How does an antibody grip a surface that mixes exposed backbone, greasy side chains and scattered charges? This site, on an N-acetyltransferase domain-containing protein from Priestia koreensis, poses that problem across a strand, neighbouring helices and several loops. Every structure and binding outcome here is a computed prediction, not a measurement.

Target: MQSIHSSLDYFITTDQELFDQSFICDYLHNTSYWAKGRPYDVIQKSIHNSLSFGLFKGSPSNKKQVGFARLVTDQATFAYLADVFVVEVERGQGLGKWMVETVLTHPEISDIKRVMLVTNDAHDLYAQFGFTSLATPEKVMELKRQRP

Starting antibody Fv: VH: QVQLVQSGGEVKKPGASVKVSCKASGYNIRQYAISWVRQAPGQGLEWMGWIKPLTGETNYEQKFQGRVTMTTDTSTGTAYMELRSLTSDDTAVYYCAREARNYIIVTPNNPLDVWGQGTTVTVSS VL: DIQLTQSPDSLAVSLGERATINCKSSQSLYRKSVEKYALAWYQQKPGQPPKLLIYWASTRASGVPDRFSGSGSGTDFTLTISSLQAEDVAVYYCQQYYDYPYTFGGGTKVDIK

In silico complex, binder last:
């Protein structure tokens, strides 16, 4: 097989002008287990107000978006990693790991003392980056609201 | 000021090991992969592998598999390369070099933008 | 492995004249995600580490004088020094970072004639 690996024809960017907004919205709304049914306008607002990363196959001039990640962050003290995905047909090539690595090595992020996330099934992936279970989970509180 | 400063030269006997250090300053070592490249007398440059300090992940050139270990200490900003079972063919200058990054558009493979000063390792009986 | 062949092995050029160094790859170095060729040029002066001059075949690194330029496509690449200066006496290496292992050309020694 040609030595052009699928990962060799990929790039990651924080330039939101390059994002395929409808692709991200469609995936989160329809396909994700954690954001299923999330309204498109809510998704778009979350992208805009986050440090967001798009994963693309091809080049900036001829691209196809195949993944996404975002950090809810002040870029100084705290970040929450959310909405991480790679489309199913592109999995198995290390793209998810590369995207997480890219997120955590970003100049505005790499020195933040606390980065948090929630995952059902990717604990081994995030453990490679030093994520652990909460040492004192009783100190973490949440307010859950129902839509009025 | 971004720079990589390496440990001093060493003379070793065949069968011994050498561990070369590479201290990064002026940037966060977690942000960049570090490659090791060697240059034997009268020969070209030879890429040995890289390490990603954030995770400890490594990628070794096949020639060095089993003989090389690359590590980092992110608390001190220092990368290490250990080469075991030395022979006279391992006499060379060993360089650490940082893989460049464009933080707006990130790509998987990049050139080597910052180099250490080199560490001469001489293997002789 | 991707082989890089540099020519000539050595080159003597009068001050102020043009120096041209060629690098040929055993395969295309085109990186689709960048729309450029994954080829770098390094300068190595005696007793010093290599210094990055050119990357993506034609992009000049920060602080590198305008007299250095890179060109080429596919498998054939050229480093040009438009007006050779005394401080340009060095060995020049091309390097591909298209695929592992990263490989270098054999080097071209440039001297003042």
């Amino acid at each position: 097989m040609q030595s052009i690996h699928s990962s060799l024809d990929y790039f990651i960017t924080t330039d939101q002008e390059l994002f395929d907004q409808s692709f991200i919205c469609d995936y989160l709304h329809n396909t994700s287990y954690w954001a299923k049914g999330r309204p498109y306008d809510v998704i778009q607002k979350s992208i805009h107000n986050s440090l967001s990363f798009g994963l693309f196959k091809g080049s900036p001039s001829n691209k196809k978006q195949v993944g996404f990640a975002r950090l809810v962050t002040d870029q100084a003290t705290f970040a929450y990693l959310a909405d991480v995905f790679v489309v199913e047909v592109e999995r198995g090539q290390g793209l998810g790991k590369w995207m997480v690595e890219t997120v955590l090595t970003h100049p505005e992020i790499s020195d933040i003392k606390r980065v948090m996330l929630v995952t059902n099934d990717a604990h081994d992936l995030y453990a490679q980056f030093g994520f652990t279970s909460l040492a004192t989970p009783e100190k973490v509180m949440e307010l859950k609201r129902q839509r009025p | 000021q971004v720079q990589l400063v390496q440990s001093g030269g060493e003379v070793k006997k065949p069968g011994a090991s050498v561990k070369v250090s590479c201290k990064a300053s002026g940037y966060n070592i977690r942000q960049y992969a570090i490659s090791w490249v060697r240059q034997a007398p009268g020969q070209g440059l030879e890429w040995m592998g890289w390490i990603k300090p954030l995770t400890g992940e490594t990628n070794y050139e096949q020639k060095f598999q089993g003989r090389v270990t690359m590590t980092t200490d992110t608390s001190t900003g220092t990368a290490y390369m250990e080469l075991r079972s030395l022979t006279s063919d391992d006499t060379a200058v060993y360089y650490c070099a940082r893989e460049a990054r464009n933080y707006i558009i990130v790509t998987p493979n990049n050139p080597l933008d910052v180099w250490g000063q080199g560490t001469t390792v001489t293997v002789s009986s | 492995d991707i082989q890089l062949t540099q020519s000539p092995d050595s080159l003597a050029v009068s001050l102020g004249e043009r120096a041209t160094i060629n690098c040929k790859s055993s395969q295309s170095l085109y990186r689709k995600s960048v729309e450029k060729y994954a080829l770098a040029w390094y300068q190595q002066k005696p007793g010093q580490p290599p210094k990055l001059l050119i990357y993506w075949a034609s992009t000049r690194a920060s602080g590198v004088p305008d007299r250095f330029s890179g060109s080429g496509s596919g498998t054939d690449f050229t480093l040009t020094i438009s007006s050779l200066q005394a401080e340009d006496v060095a060995v020049y290496y091309c390097q591909q970072y298209y695929d592992y292992p990263y490989t270098f050309g054999g080097g071209t020694k440039v001297d003042i004639k």

Antibody residues are marked VH or VL and numbered sequentially along each chain; unmarked residues belong to the target. Each candidate is built on and compared with the incumbent, the best design so far.

## VH 103

Q: VH Tyr103, in CDR-H3, rests against Pro107. Is VH Tyr103Phe an upgrade?

A: Yes, predicted binding improves, and this becomes the incumbent. Phenylalanine keeps the proline contact, suggesting that the ring matters here and the hydroxyl is dispensable.

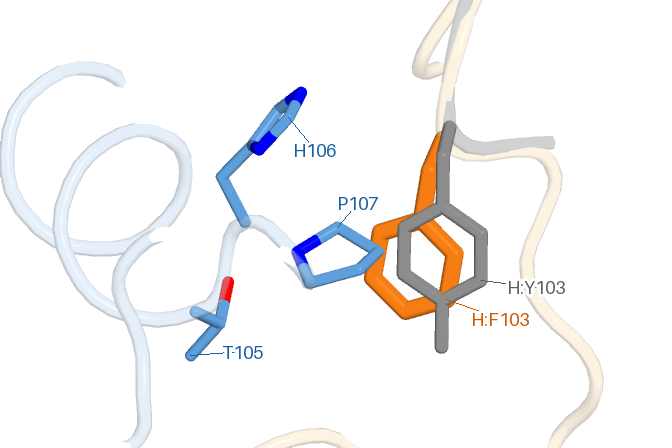
VH Tyr103Phe beside Thr105, His106 and Pro107, with the old side chain gray, the new one orange and target residues blue. Each close-up shows one of several predicted models, with close polar atoms joined by dashes; the text follows the consensus of the predictions, so the two can differ.

## VH 109 and VL 33

Q: VH Asn109 grazes Ser6, while VL Ser33, in CDR-L1, lies against Asp9 and Phe11. Should we worry about VH Asn109Tyr + VL Ser33Asp?

A: Yes, binding is predicted to worsen. The tyrosine hydrogen-bonds to the Ser6 backbone, but the aspartate contacts Ile4 instead, and VH Ile105 loses Phe11. Repulsion from Asp9 is plausible, though neither substitution is tested alone.

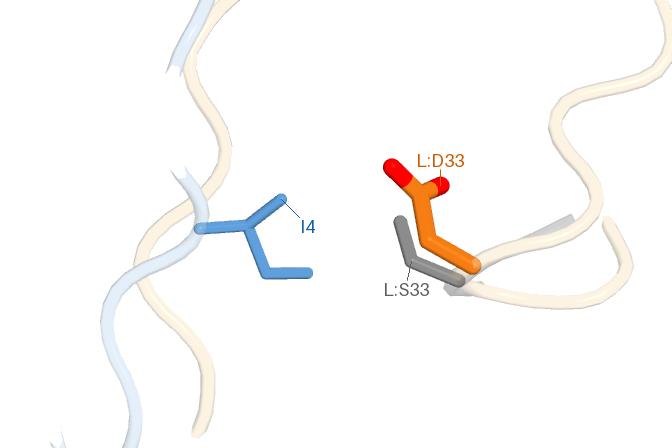
VL Ser33Asp near Ile4, with the old binder laid onto the new pose.

## VH 106

Q: VH Val106 pairs backbone to backbone with Ile12 and touches Trp98 and Thr102. After VH Val106Asn, does the antibody bind more or less avidly?

A: Far less avidly, the prediction says. The pose shifts, and the asparagine pairs with Gln2 and Ile4, while neighbouring contacts with Phe11, Thr13 and Trp98 vanish. Valine's nonpolar, strand-favoring side chain probably holds the loop in register.

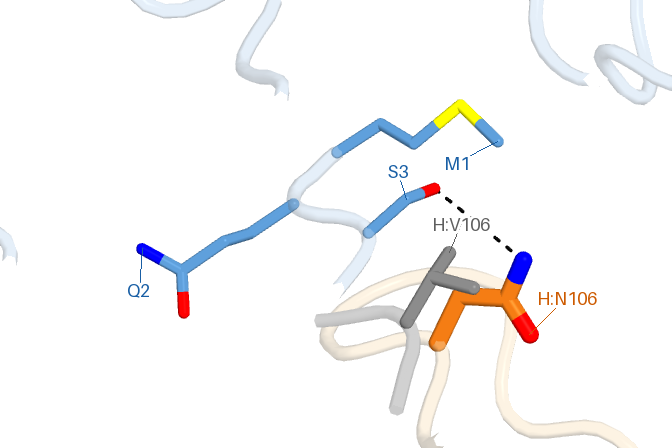
VH Val106Asn with Met1, Gln2 and Ser3, the old binder overlaid on the new pose.

## VL 31

Q: VL Arg31 hydrogen-bonds to the Ser6 backbone. Does the VL Arg31Gly variant lose affinity?

A: No, it gains predicted affinity and becomes the incumbent. Glycine hardly reaches Leu8, but VL Lys32 and VL Ser33 now form backbone hydrogen bonds with that residue, and VH Asn109 settles against it. Less bulk or greater flexibility may let the loop approach more closely.

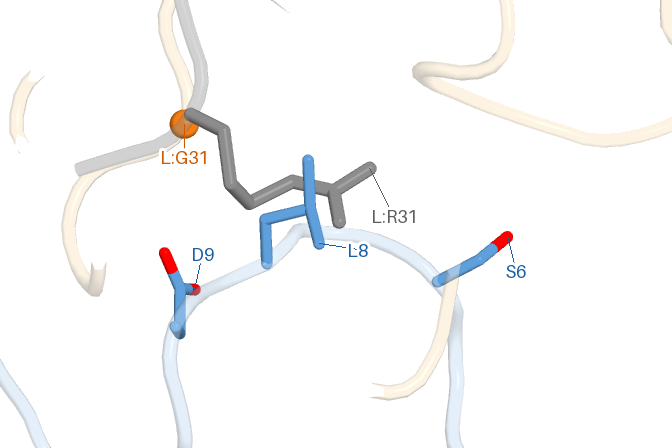
VL Arg31Gly beside Ser6, Leu8 and Asp9.

## VH 30, 103 and 104

Q: VH Arg30 now only brushes Thr105, VH Phe103 sits on Pro107, and the VH Ile104 backbone bonds to Thr13. Is VH Arg30Ile + VH Phe103Trp + VH Ile104Val an upgrade?

A: Yes, a predicted upgrade, and all three carry forward. Isoleucine meets Ser110, tryptophan spans Thr105, His106 and Pro107, and valine adds a backbone bond to Thr14. VH Arg101 also gains a hydrogen bond to Thr102. Broader aromatic coverage may help, but the credit cannot be divided.

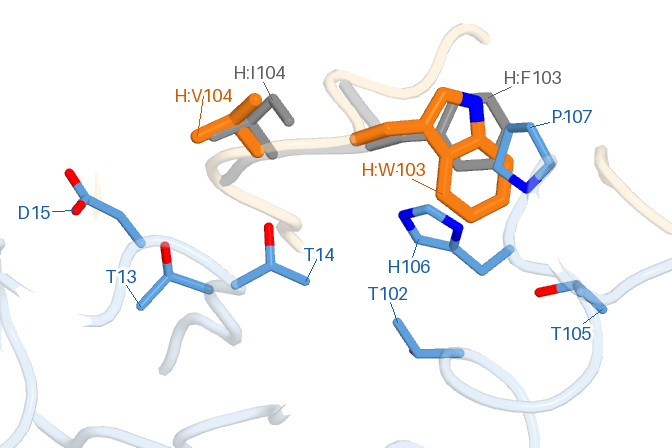
VH Phe103Trp + VH Ile104Val with Thr13, Thr14, Thr105, His106 and Pro107.

## VH 106 and VL 33

Q: VH Val106 holds Ile12 and Thr102. VL Ser33 hydrogen-bonds to the Leu8 and Tyr10 backbones and touches Phe11. Might VH Val106Gln + VL Ser33Asn harm binding?

A: Yes, predicted binding falls sharply. The pose shifts, glutamine pairs with Gln2 and Ile4, and asparagine keeps none of serine's hydrogen bonds. The resemblance to VH Val106Asn suggests that a polar amide again unseats the loop, though the VL substitution may contribute.

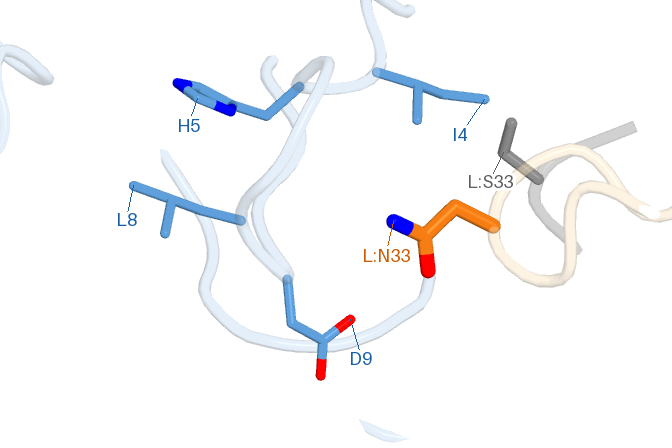
VL Ser33Asn near Ile4, His5, Leu8 and Asp9, with the old binder laid onto the new pose.

## VH 108 and 109

Q: VH Pro108 contacts Leu8 and Trp98, and VH Asn109 contacts Ser6 and Leu8. Is binding more or less avid after VH Pro108Asp + VH Asn109Gly?

A: Apparently neither; predicted binding is about the same, so the incumbent stays. Aspartate retains Trp98, glycine just skims Leu8, and VH Ile30 picks up Thr105. This end of the loop seems to tolerate some loss of packing.

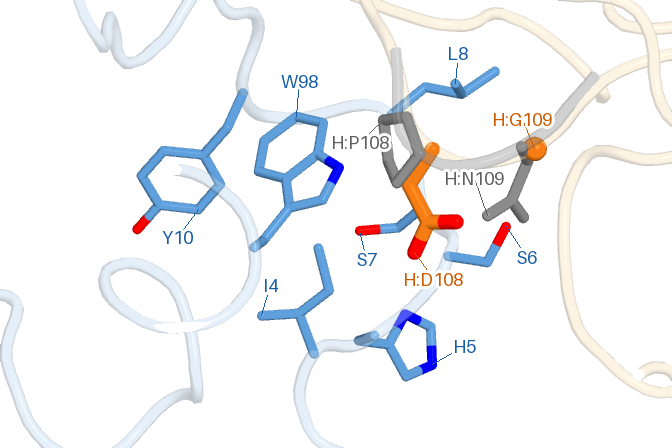
VH Pro108Asp + VH Asn109Gly around Ser6, Leu8 and Trp98.

## VH 28 and 109

Q: VH Asn28, in CDR-H1, hydrogen-bonds to Asp111 and the Ser110 backbone, while VH Asn109 lies on Ser6 and Leu8. Does VH Asn28His + VH Asn109Gly lose affinity?

A: Yes, predicted affinity drops. Histidine makes neither bond, glycine offers only glancing contact, and VL Trp56 loses Leu8. Because the previous candidate tolerates this glycine, suspicion falls on the histidine, although the two backgrounds differ.

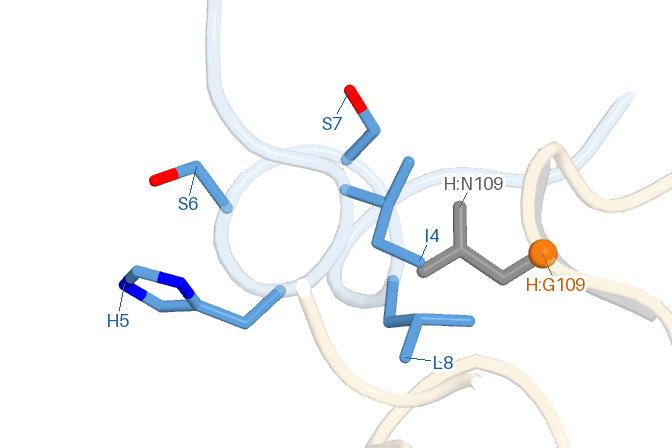
VH Asn109Gly beside Ile4, Ser6 and Leu8.

## VH 103, VH 104 and VL 31

Q: VH Trp103 covers Thr105 through Pro107, VH Val104 bonds to Thr13 and Thr14, and VL Gly31 scarcely touches Leu8. Is VH Trp103Tyr + VH Val104Ile + VL Gly31Arg an upgrade?

A: No, it is a predicted downgrade. Tyrosine gives up Thr105, while isoleucine keeps both bonds. Arginine leans on Leu8, and VH Asn109 loses that contact. The result fits the earlier single substitutions, which favored replacing both this tyrosine and this arginine.

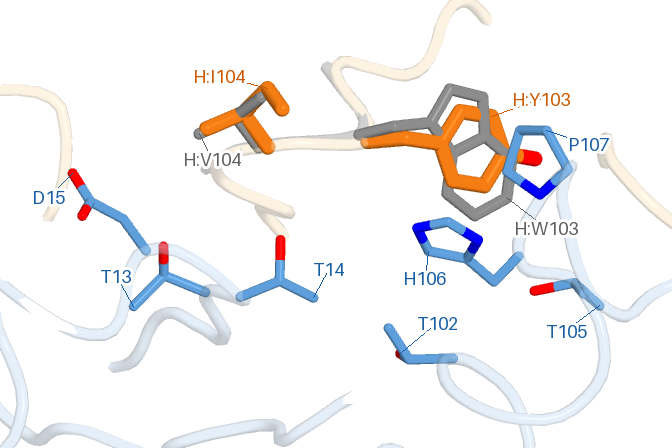
VH Trp103Tyr + VH Val104Ile with Thr13, Thr14, Thr105, His106 and Pro107.

## VH 109, VL 33 and VL 98

Q: VH Asn109 touches Ser6 and Leu8, VL Ser33 bonds to Leu8 and Tyr10, and VL Tyr98 touches Leu8. Is VH Asn109His + VL Ser33Thr + VL Tyr98Phe cause for concern?

A: Yes, binding is expected to weaken. Histidine adds a bond to the Ser6 backbone, and phenylalanine keeps Leu8. Threonine preserves the backbone pairing with Leu8 but loses serine's other hydrogen bonds. Its extra methyl may misalign the hydroxyl, though three simultaneous substitutions leave the cause open.

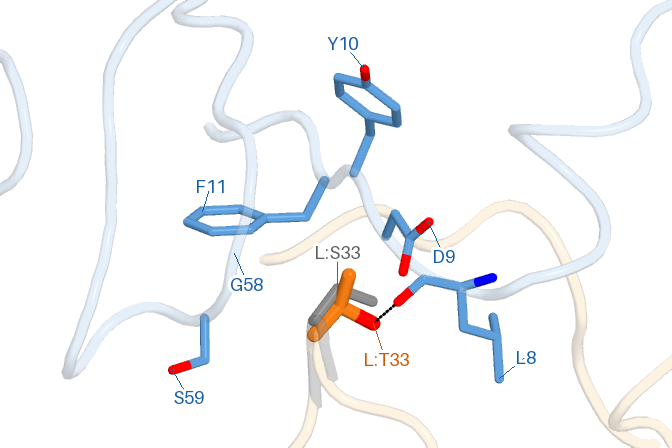
VL Ser33Thr beside Leu8, Asp9, Tyr10 and Phe11.

## VH 107, VL 33 and VL 98

Q: VH Thr107 lightly touches Leu8, Phe11 and Trp98; VL Ser33 bonds to Leu8 and Tyr10; VL Tyr98 rests on Leu8. Does VH Thr107Pro + VL Ser33Asn + VL Tyr98Phe bind more or less avidly?

A: Much less avidly, as modelled. In a shifted pose, proline grazes Ile4 and Ser6, asparagine bonds to the His5 backbone, and phenylalanine finds no lasting partner. VH Val104 also releases Thr13. Proline may distort CDR-H3, but VL Ser33Asn accompanies an earlier shift too, so either could be responsible.

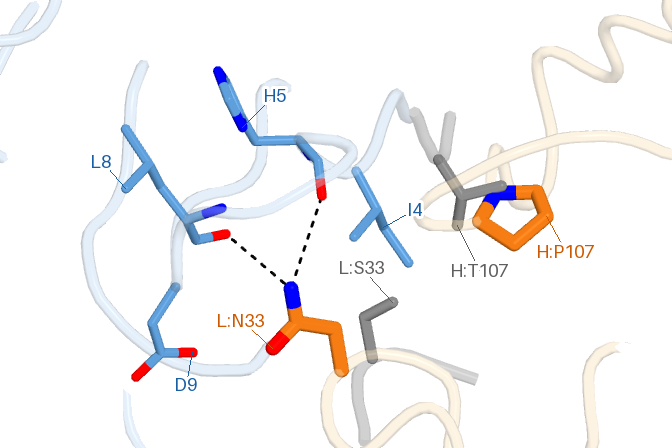
VL Ser33Asn + VH Thr107Pro near Ile4, His5, Leu8 and Asp9, the old binder overlaid on the new pose.

## VH 57 and 107

Q: VH Glu57, in CDR-H2, forms a salt bridge with Lys97, and VH Thr107 skims Leu8, Phe11 and Trp98. Does VH Glu57Asp + VH Thr107Val lose affinity?

A: No, predicted affinity rises, making this the incumbent. Aspartate keeps the salt bridge, valine packs against Leu8, and VL Lys32 gains Gly58. Trading a hydroxyl for a methyl plausibly suits these greasy surroundings, though the shorter acid may also help.

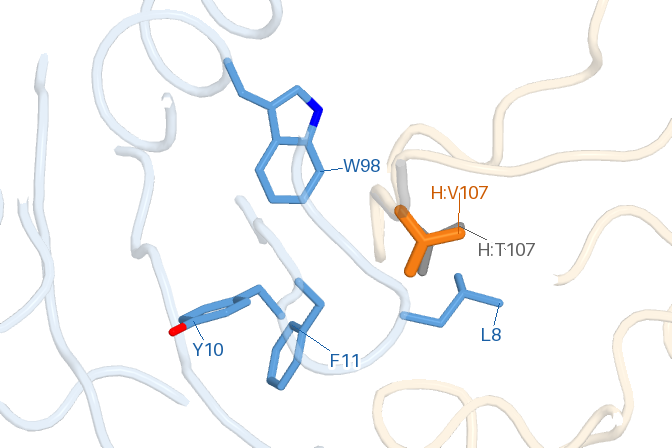
VH Thr107Val among Leu8, Tyr10, Phe11 and Trp98.

## VL 31, 32 and 33

Q: VL Gly31 brushes Leu8, VL Lys32 pairs with its backbone and touches Gly58, and VL Ser33 bonds to Leu8 and Tyr10. Is VL Gly31Met + VL Lys32Ile + VL Ser33Phe an upgrade?

A: No, it is a large predicted downgrade. Methionine makes no stable contact and isoleucine only faint ones. Phenylalanine still lies against Asp9, Tyr10 and Phe11, but these positions lose all their hydrogen bonds, and VH residues 107 to 109 lose Leu8. Hydrophobic bulk probably obstructs the close approach of the backbones.

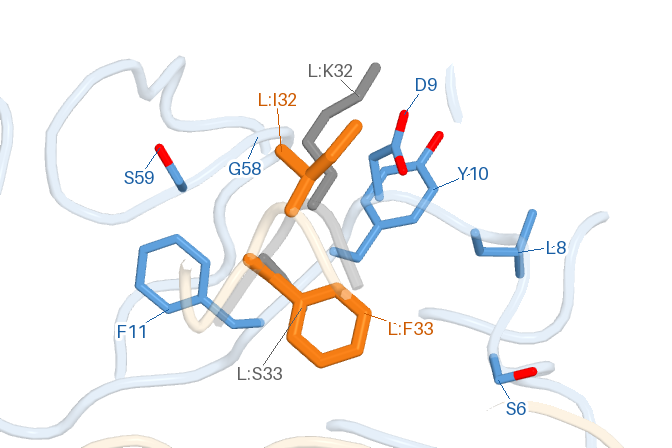
VL Lys32Ile + VL Ser33Phe around Leu8, Asp9, Tyr10, Phe11, Gly58 and Ser59.

## VH 105

Q: VH Ile105 sits against Phe11. Should we worry about VH Ile105Phe?

A: No, predicted binding is essentially unchanged, and the incumbent stays. The ring keeps Phe11 and reaches Pro60, while VH Arg101 loses its bond to Thr102. Gains and losses may cancel.

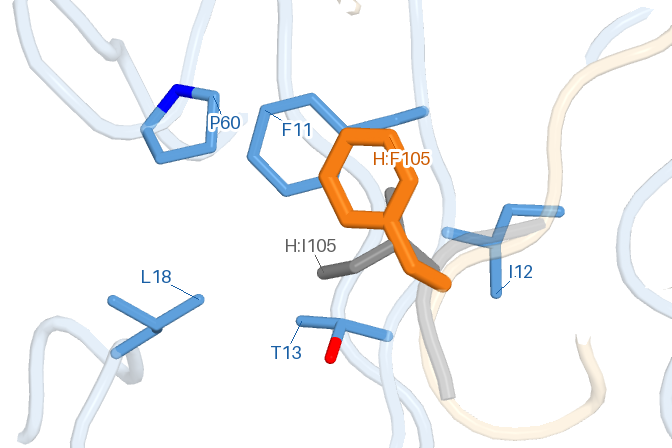
VH Ile105Phe beside Phe11, Ile12 and Pro60.

## The overall best

The best design is the incumbent established by VH Glu57Asp + VH Thr107Val, and it is predicted to bind far better than the start. It also carries VH Arg30Ile + VH Tyr103Trp + VH Ile104Val + VL Arg31Gly.

Final sequence: VH: QVQLVQSGGEVKKPGASVKVSCKASGYNIIQYAISWVRQAPGQGLEWMGWIKPLTGDTNYEQKFQGRVTMTTDTSTGTAYMELRSLTSDDTAVYYCAREARNWVIVVPNNPLDVWGQGTTVTVSS VL: DIQLTQSPDSLAVSLGERATINCKSSQSLYGKSVEKYALAWYQQKPGQPPKLLIYWASTRASGVPDRFSGSGSGTDFTLTISSLQAEDVAVYYCQQYYDYPYTFGGGTKVDIK

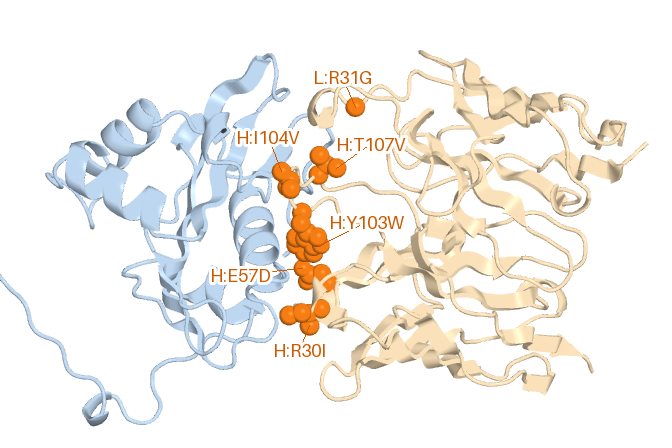
The final complex, with the target pale blue, the antibody pale orange and side chains that differ from the start as orange spheres.

## What this target wants

The predictions favor backbone hydrogen bonds supported by nonpolar packing. In CDR-H3, VH Val106 pairs with Ile12 and VH Val104 bonds to Thr13. Around them, the favored arrangement has tryptophan at VH 103 over Thr105 through Pro107, isoleucine or phenylalanine at VH 105 against Phe11, and valine at VH 107 against Leu8.

In CDR-L1, the predictions favor glycine at VL 31 and serine at VL 33, close to the Leu8 and Tyr10 backbones. Elsewhere, the best design keeps VH Asn28 bonded to Ser110 and Asp111, VH Leu54 against Leu104, Thr105 and Phe129, and an acid at VH 57 facing Lys97.

They disfavor polar amides at VH 106 and bulk across VL 31 to 33. Every candidate replacing VL Ser33 fares worse, although none changes it alone, and proline at VH 107 remains suspect.